Engineer: What is the target, and where does the binder sit?

Analyst: It is an Rrf2 family protein from Bacteroidota. The site is a largely hydrophobic surface formed by helices near both ends of the chain and neighboring loops. All structures and binding effects here are computed, so however plausible, they remain unmeasured.

Engineer: The target sequence is MNNLRFATLTHILLLLHSFKNEWLSSEWIAGSIYINAAIVRKELSVLHKKGFVETKKGKEGGYQLKIAADKILLSDVMKMVLLDGKIIDKKNNPNPECIIGKQINEKLDTLYQNINQQVFDYLNGQTLENFYQTFNK

The starting design, a two-helix minibinder, is SNEARRMLLDARKEFAEARDEQLREVKEFAGKGDKLGADLAAFIAGVVSNAIQAVDELLEEVDNQ

The two are predicted to dock like this:
């Protein structure tokens, strides 16, 4: 599970949304979330390549959101951290010979698929704006 | 069959390990004040726990053969 990386990406995006009228440097972001600045720069580069943030060079430059917070799905953020697009992957792929074994294997495949789908559905129902509003009190 | 039972036990072990990892993540994120991280980990633990229950029901069916 890449929960730590997901949390890092989401908190970077939250800061950029919270200060949407400012250009935030990677060093300022890193200090605000207590993450090594090199890691934050790497994640900002990923966000930039994926079209979530824009950058401005120079003394007063930094990063801003390119996409409005109500258009950023948390499921899209999770997809950035997953290697195969799966939250849980079945480790064993048996080829059972009996009918009961084949039926059980199919049921297990379905259980793995259902877990992954439920987690993505949970995240897909939430935007960065929705998550931002949970801090408003 | 022994083959079906073994597959179910292997899957159960994988799910239990994933659930336990997520329960540890709940505590770690909650300790940092990270509600999203904690809520996500708790949700995953719950979904995986439901899958463990489904596996246990299948084991009961196989054992009743």
């Amino acid at each position: 599970m890449n929960n730590l990386r997901f949390a890092t990406l989401t908190h970077i995006l939250l800061l950029l949304h919270s200060f949407k009228n400012e250009w935030l440097s990677s060093e300022w972001i890193a200090g605000s979330i207590y993450i090594n600045a090199a890691i934050v720069r790497k994640e900002l580069s990923v966000l930039h390549k994926k079209g979530f943030v824009e950058t401005k060079k120079g003394k007063e430059g930094g990063y801003q959101l390119k996409i409005a917070a109500d258009k950023i799905l948390l499921s899209d953020v999770m997809k950035m951290v997953l290697l195969d697009g799966k939250i849980i992957d079945k480790k064993n792929n048996p080829n059972p010979e009996c009918i009961i074994g084949k039926q059980i294997n199919e049921k297990l495949d379905t259980l793995y698929q259902n877990i992954n789908q439920q987690v993505f559905d949970y995240l897909n129902g939430q935007t960065l704006e929705n998550f931002y509003q949970t801090f408003n009190k | 069959s022994n083959e079906a039972r073994r597959m179910l036990l292997d899957a159960r072990k994988e799910f239990a390990e994933a659930r336990d990892e997520q329960l540890r993540e709940v505590k770690e994120f909650a300790g940092k004040g990270d509600k999203l991280g904690a809520d996500l980990a708790a949700f995953i633990a719950g979904v995986v726990s439901n899958a463990i229950q489904a596996v246990d029901e299948l084991l009961e069916e196989v054992d009743n053969q």

Each variant alters the parent, meaning the best binder so far. What do E14→D, E25→Q, L36→F and G37→F do?

Analyst: Together they are predicted to be helpful. On the second helix, F37 covers target F6, A7, T10, H11 and F131, where glycine had no steady contact, while F36 keeps L74 and F131. On the first, D14 trades hydrogen bonds for a salt bridge to target K91, and Q25 hydrogen-bonds to N3. Filling the space at 37 plausibly matters, though its share is not isolated. This becomes the parent.

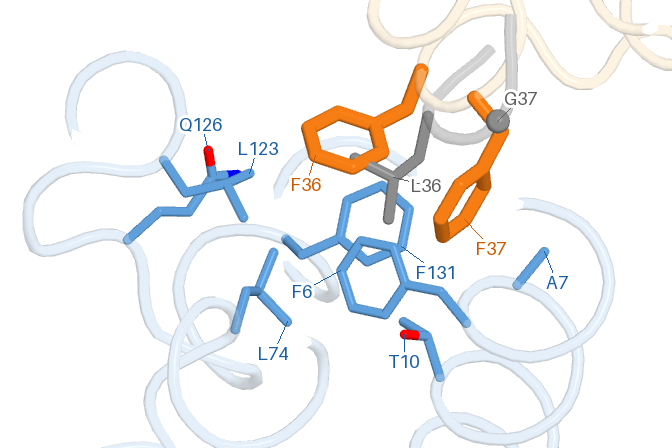
L36→F and G37→F near target F6, T10 and F131, with old side chains gray, new ones orange and target residues blue. Each close-up shows one of several predicted models, with close polar atoms joined by dashes; the text follows the consensus of the predictions, so the two can differ.

Engineer: What about E3→M, D34→E, F36→P and F37→Y?

Analyst: Predicted binding is weaker. Y37 adds a hydrogen bond to target T10, but the binder's loop loses one to H11, and P36 exchanges L74 for F135. Those losses may outweigh the new bond.

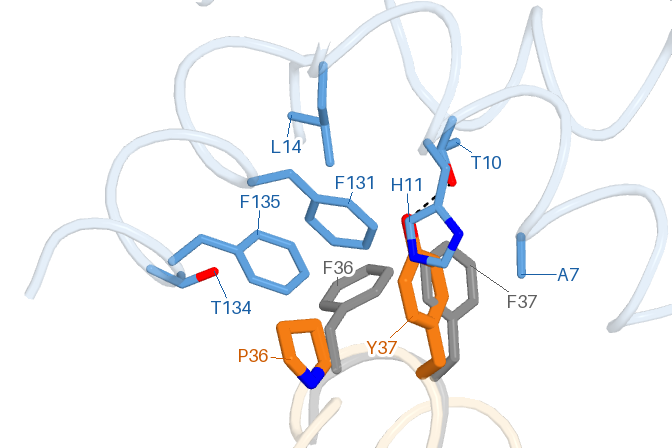
F37→Y and F36→P beside target T10, H11, F131 and F135.

Engineer: And E3→F, F15→W, Q22→Y and V62→S?

Analyst: This variant is predicted to bind more weakly. The parent's F15 nestles among target I88, L111, Y112 and I115, whereas the larger tryptophan holds only L111, suggesting a poorer fit. Y22 also swaps a hydrogen bond with target N3 for one with the I87 backbone.

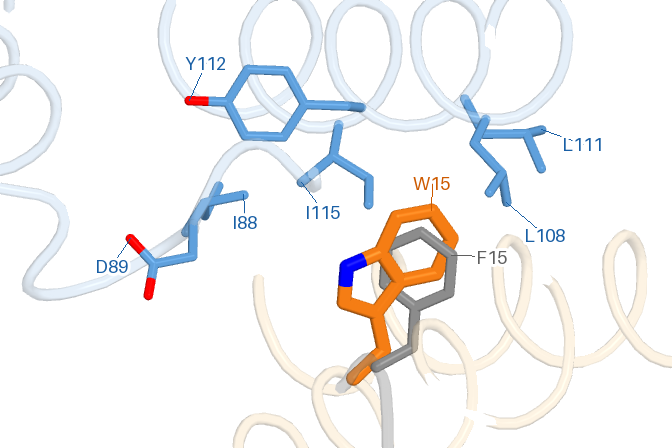
F15→W among target I88, L111, Y112 and I115.

Engineer: How do A41→R, A54→S and Q65→E fare?

Analyst: They are predicted to be harmful. Their own contacts hardly change: R41 only grazes the target, and S54 still meets L111. Binder Q25 loses its hold on target N3, so the cost may be indirect.

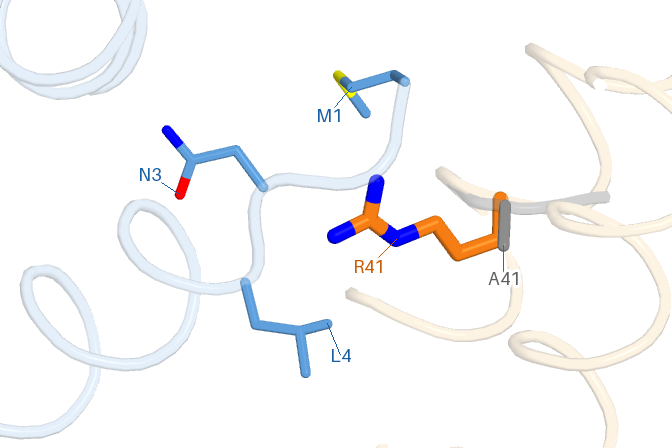
A41→R near target M1, N3 and L4.

Engineer: Suppose we take L8→T, Q22→S, F37→K and L40→M.

Analyst: Predicted binding is much weaker. K37 gives up the ring's broad coverage around target F6 and T10, plausibly because a charged, flexible chain suits that patch poorly. The shorter T8 scarcely reaches target I104 and L108, and S22 loses the hydrogen bond to N3.

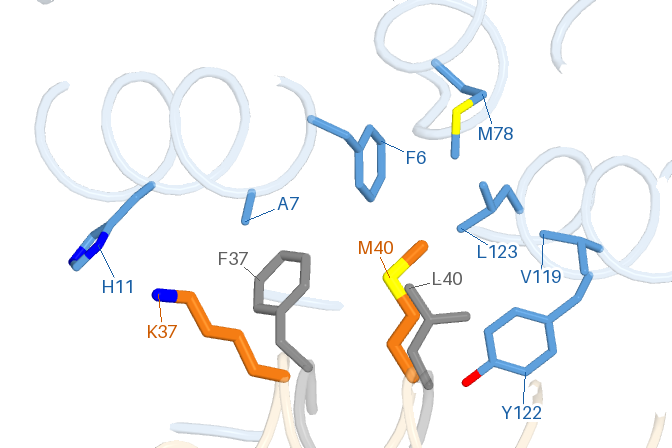
F37→K and L40→M near target F6, A7 and Y122.

Engineer: What happens with F15→G, A18→G, V47→I and L58→K?

Analyst: They are predicted to destabilize the complex. G15 removes the ring from its hydrophobic cluster, and K58 puts a positive charge beside target K107. The glycines may also loosen the first helix. I47 keeps valine's partners, target I115 and Q118.

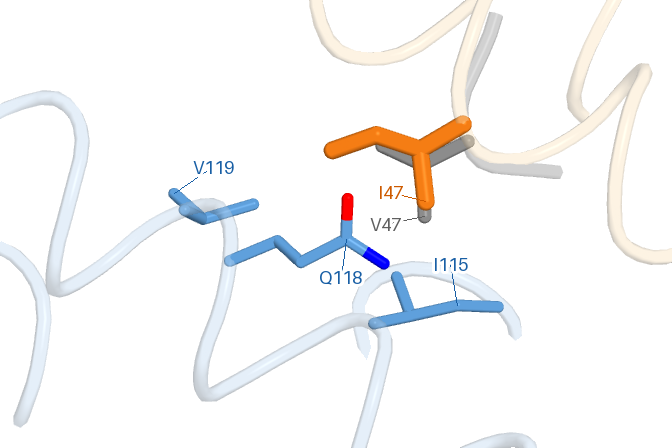
V47→I beside target I115, Q118 and V119.

Engineer: How about D14→M, Q25→V and F29→Q?

Analyst: By the model, this variant is far less likely to bind. M14 loses the salt bridge to target K91, and V25 cannot hydrogen-bond to N3 through its side chain. Q29 merely brushes target L4, where phenylalanine covered N3, L4 and A7. Separate anchors along one helix seem to go together.

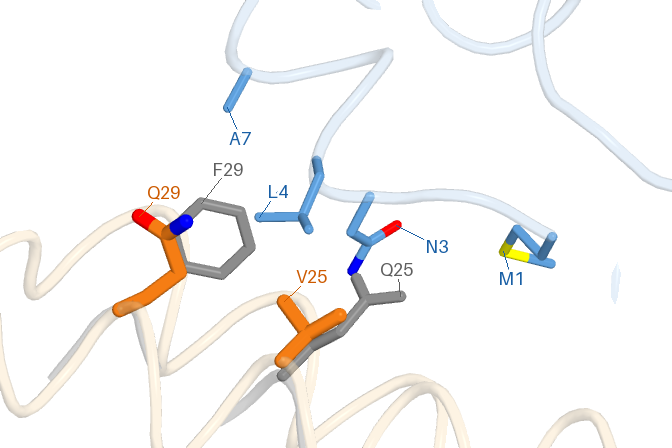
Q25→V and F29→Q near target N3, L4 and A7.

Engineer: What do D10→S, F15→W, L40→Y and Q65→E give?

Analyst: Weaker predicted binding, which the contacts do not readily explain. Y40 reaches more of the target than leucine and hydrogen-bonds to the V119 backbone. W15 loses target I88 but gains L108. More contact need not mean a better fit.

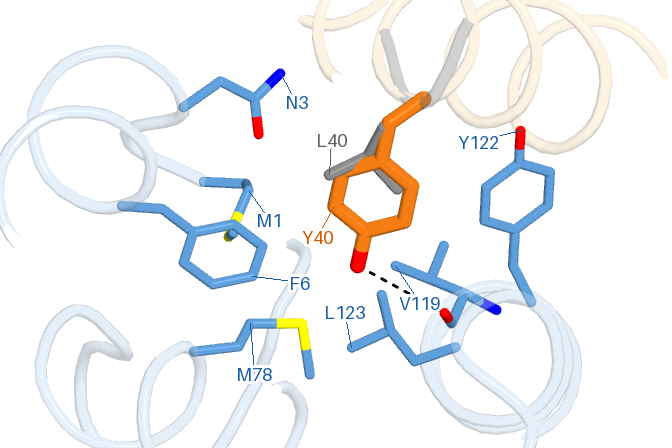
L40→Y among target F6, M78, V119 and Y122.

Engineer: And D14→E, D34→G and F36→L?

Analyst: The set is predicted to be harmful. E14 gives up the salt bridge to target K91 and hydrogen-bonds to Y112. G34 loses target H11, and L36 keeps F131 but not L74. With F37 still present, the parent's advantage seems to involve these other positions too.

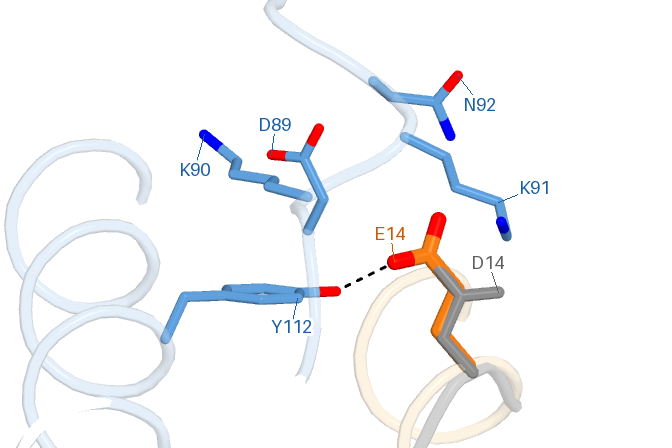
D14→E near target K91, N92 and Y112.

Engineer: What is the effect of L8→E, I44→V and V48→A?

Analyst: They are predicted to be harmless, with no clear gain, so the parent stays. E8 retains target I104 but drops L108, V44 still meets V119, and A48 leaves I115. New contacts from binder A11 and D14 to target Y112 may compensate.

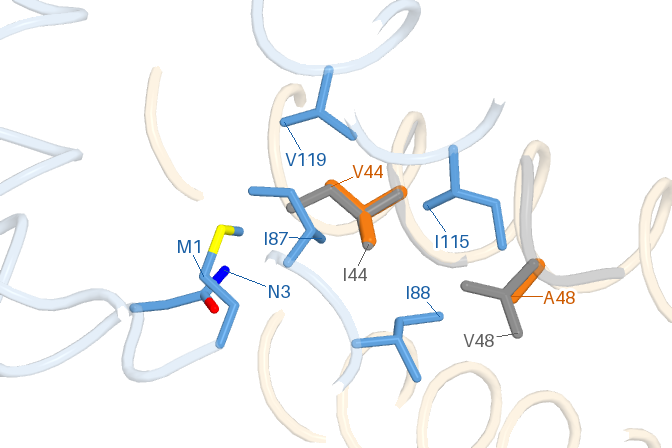
I44→V and V48→A near target I88, I115 and V119.

Engineer: What about A11→Q, A51→L and L58→F?

Analyst: Predicted binding is about the same. Q11 adds a hydrogen bond to target Y112, L51 adds contact with L111, and F58 stays against K107. Binder D14 loses its salt bridge, so gains and losses may cancel.

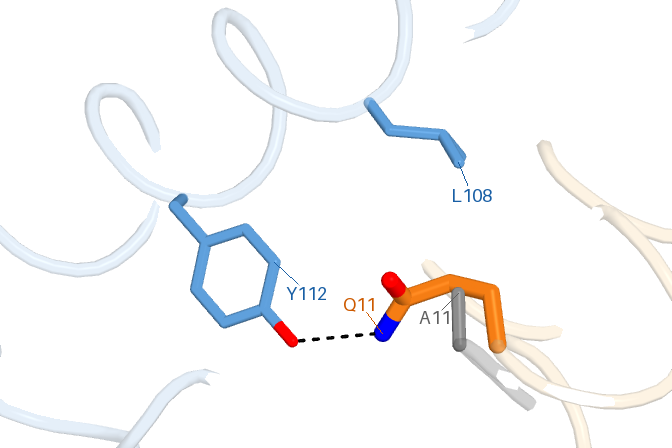
A11→Q beside target L108 and Y112.

Engineer: How does the binder take D14→W, F15→M and F29→N?

Analyst: It is predicted to bind more weakly. W14 abandons target K91 for Y112, M15 loses I88 and I115, and N29 has no steady partner. Small polar asparagine probably cannot replace a ring's broad surface.

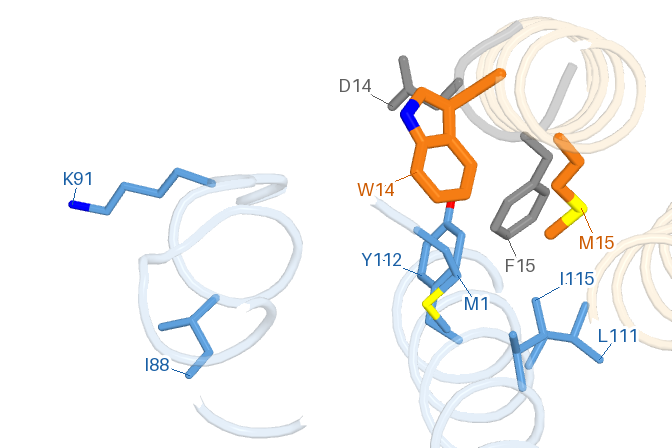
F15→M and D14→W near target I88, K91 and Y112.

Engineer: And F15→Y, E28→K and A54→G?

Analyst: These are predicted to destabilize the complex. Y15 keeps only target I88, perhaps because its hydroxyl fits poorly in the hydrophobic cluster. K28 draws away from target L4, and G54 lacks the methyl that met L111.

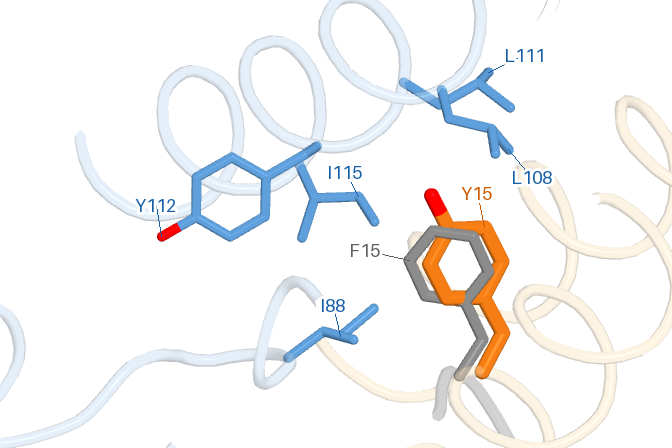
F15→Y among target I88, L111, Y112 and I115.

Engineer: What comes of E3→K, A4→P and Q25→L?

Analyst: Predicted binding is essentially unchanged. L25 replaces hydrogen bonds to target N3 with packing against N3 and L4, suggesting those bonds are dispensable. Near the binder's tip, K3 eases off target P96, and P4 moves from I104 to I100.

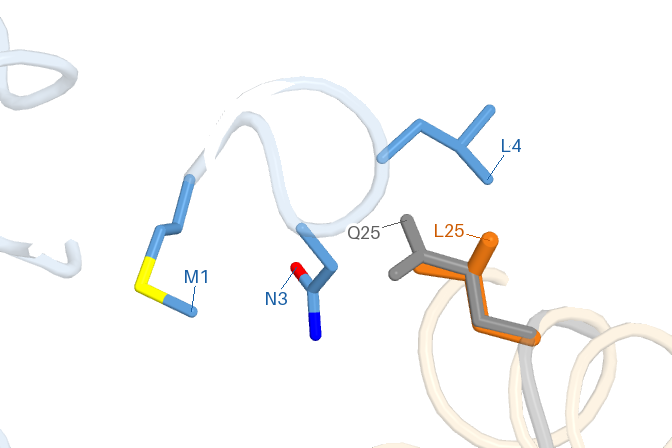
Q25→L beside target M1, N3 and L4.

Engineer: Suppose we use Q25→M, L40→K and A41→V.

Analyst: They are predicted to be very harmful. K40 loses leucine's contacts with target F6 and M78, M25 leaves N3, and the whole binder shifts, breaking the salt bridge to K91. A charge in that hydrophobic patch is a plausible cause.

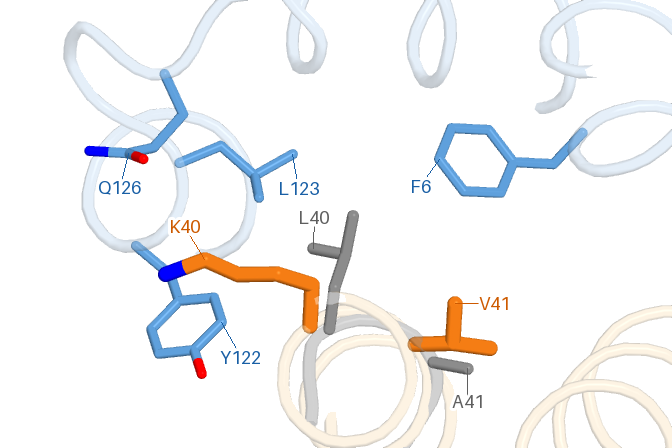
L40→K and A41→V near target F6, Y122 and L123, with the old binder laid onto the new pose.

Engineer: How about L8→Y, D10→E and A11→G?

Analyst: Predicted binding is stronger. Y8 lies on target I104 and L108 as leucine did, the longer E10 reaches N92, and G11 recedes from L108. Binder D14 exchanges its salt bridge for a hydrogen bond to target N92. The first helix may seat better, though the contacts leave the cause uncertain. This becomes the parent.

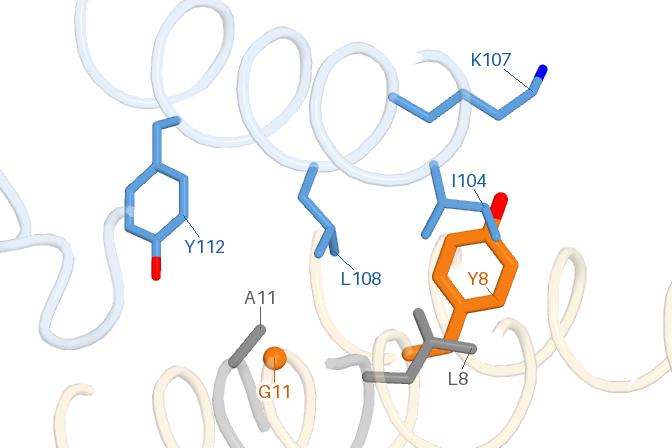
L8→Y and A11→G near target I104, L108 and Y112.

Engineer: What do Y8→R, F37→M and F43→Y do?

Analyst: The variant is predicted to bind more weakly. R8 loses target L108, and M37 gains N3 but loses T10 and F131. Y43 hydrogen-bonds to the target Q118 backbone while leaving V119. The lost hydrophobic packing probably outweighs that bond.

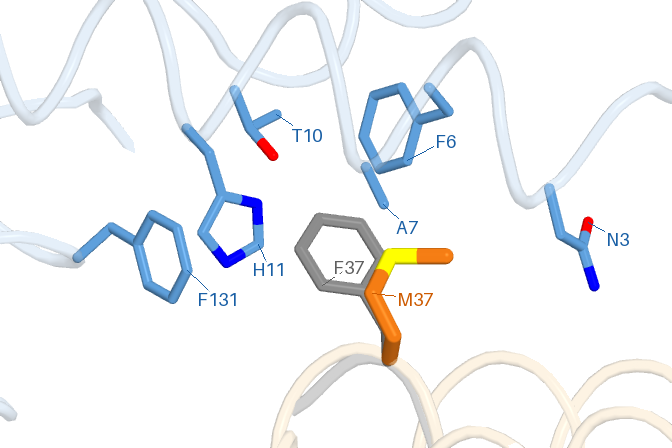
F37→M among target F6, A7, T10 and F131.

Engineer: And M7→F, G11→M, E28→L and F36→M?

Analyst: They are predicted to be harmful. F7 loses target G101 and N105, which flexible methionine reached, and M36 loses L74. M11 gains packing on target L108 and L111, and L28 on L4, apparently too little to compensate.

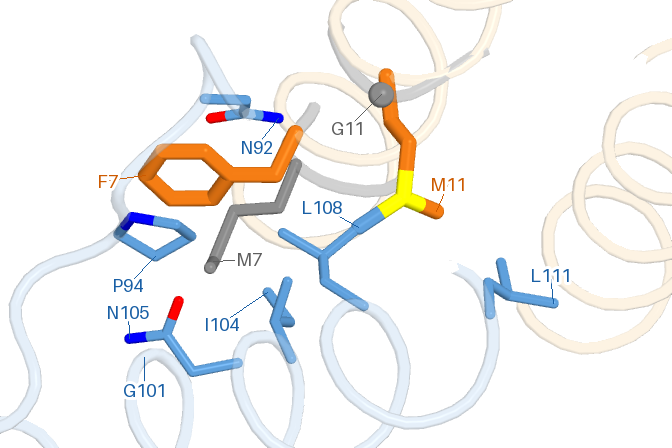
M7→F and G11→M near target P94, I104, L108 and L111.

Engineer: What about A4→K, D14→Y and A54→G?

Analyst: Predicted binding is far weaker. Y14 leaves target K91 and N92 for I88 and D89, and binder E17 loses its salt bridge to K91. K4 and G54 give up alanine's packing on target I104 and L111. Disturbing the loop contacts may account for much of this.

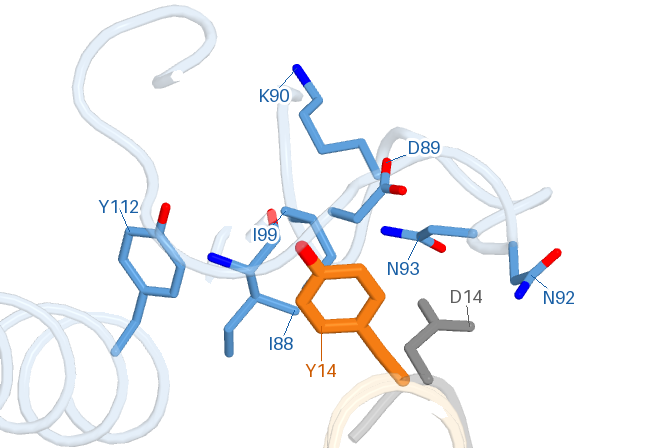
D14→Y near target I88, D89 and N92.

Engineer: Which design is best overall?

Analyst: The one carrying L8→Y, D10→E, A11→G, E14→D, E25→Q, L36→F and G37→F. It is predicted to bind much more tightly than the start, with a confidently modelled interface.

Its sequence is SNEARRMYLEGRKDFAEARDEQLRQVKEFAGKGDKFFADLAAFIAGVVSNAIQAVDELLEEVDNQ

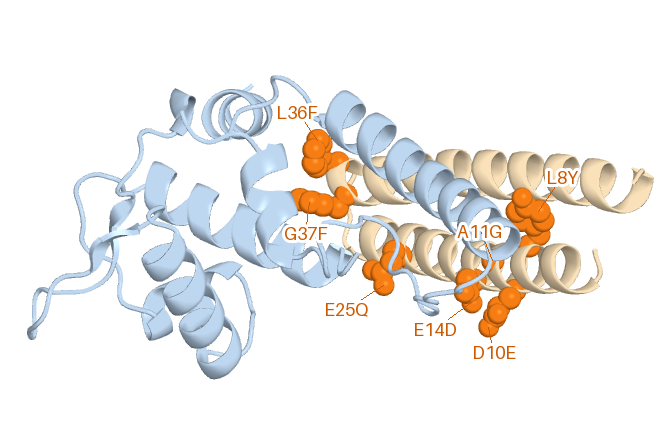
The whole final complex, with the target pale blue, the binder pale orange and side chains that differ from the start as orange spheres.

Engineer: So what does this target want from a binder?

Analyst: The predictions favor broad hydrophobic coverage, though the grouped substitutions make each preference an inference. Binder F36, F37 and L40 cover the patch around target F6, T10, L74 and F131. F29 lies across target N3, L4 and A7, and F15 fits against L111, Y112 and I115. M7 and Y8 cover the area around target I104, with alanines at binder 4 and 54 making close contacts.

At the polar edges, they favor D14 and E17 facing target K91 and N92, and D34 facing H11. Binder positions 25, 44, 48 and 51 appear more tolerant. They disfavor lysine at 37 or 40, polar replacements for F29, bulky uncharged residues at 14, and trading F15 for something either larger or smaller.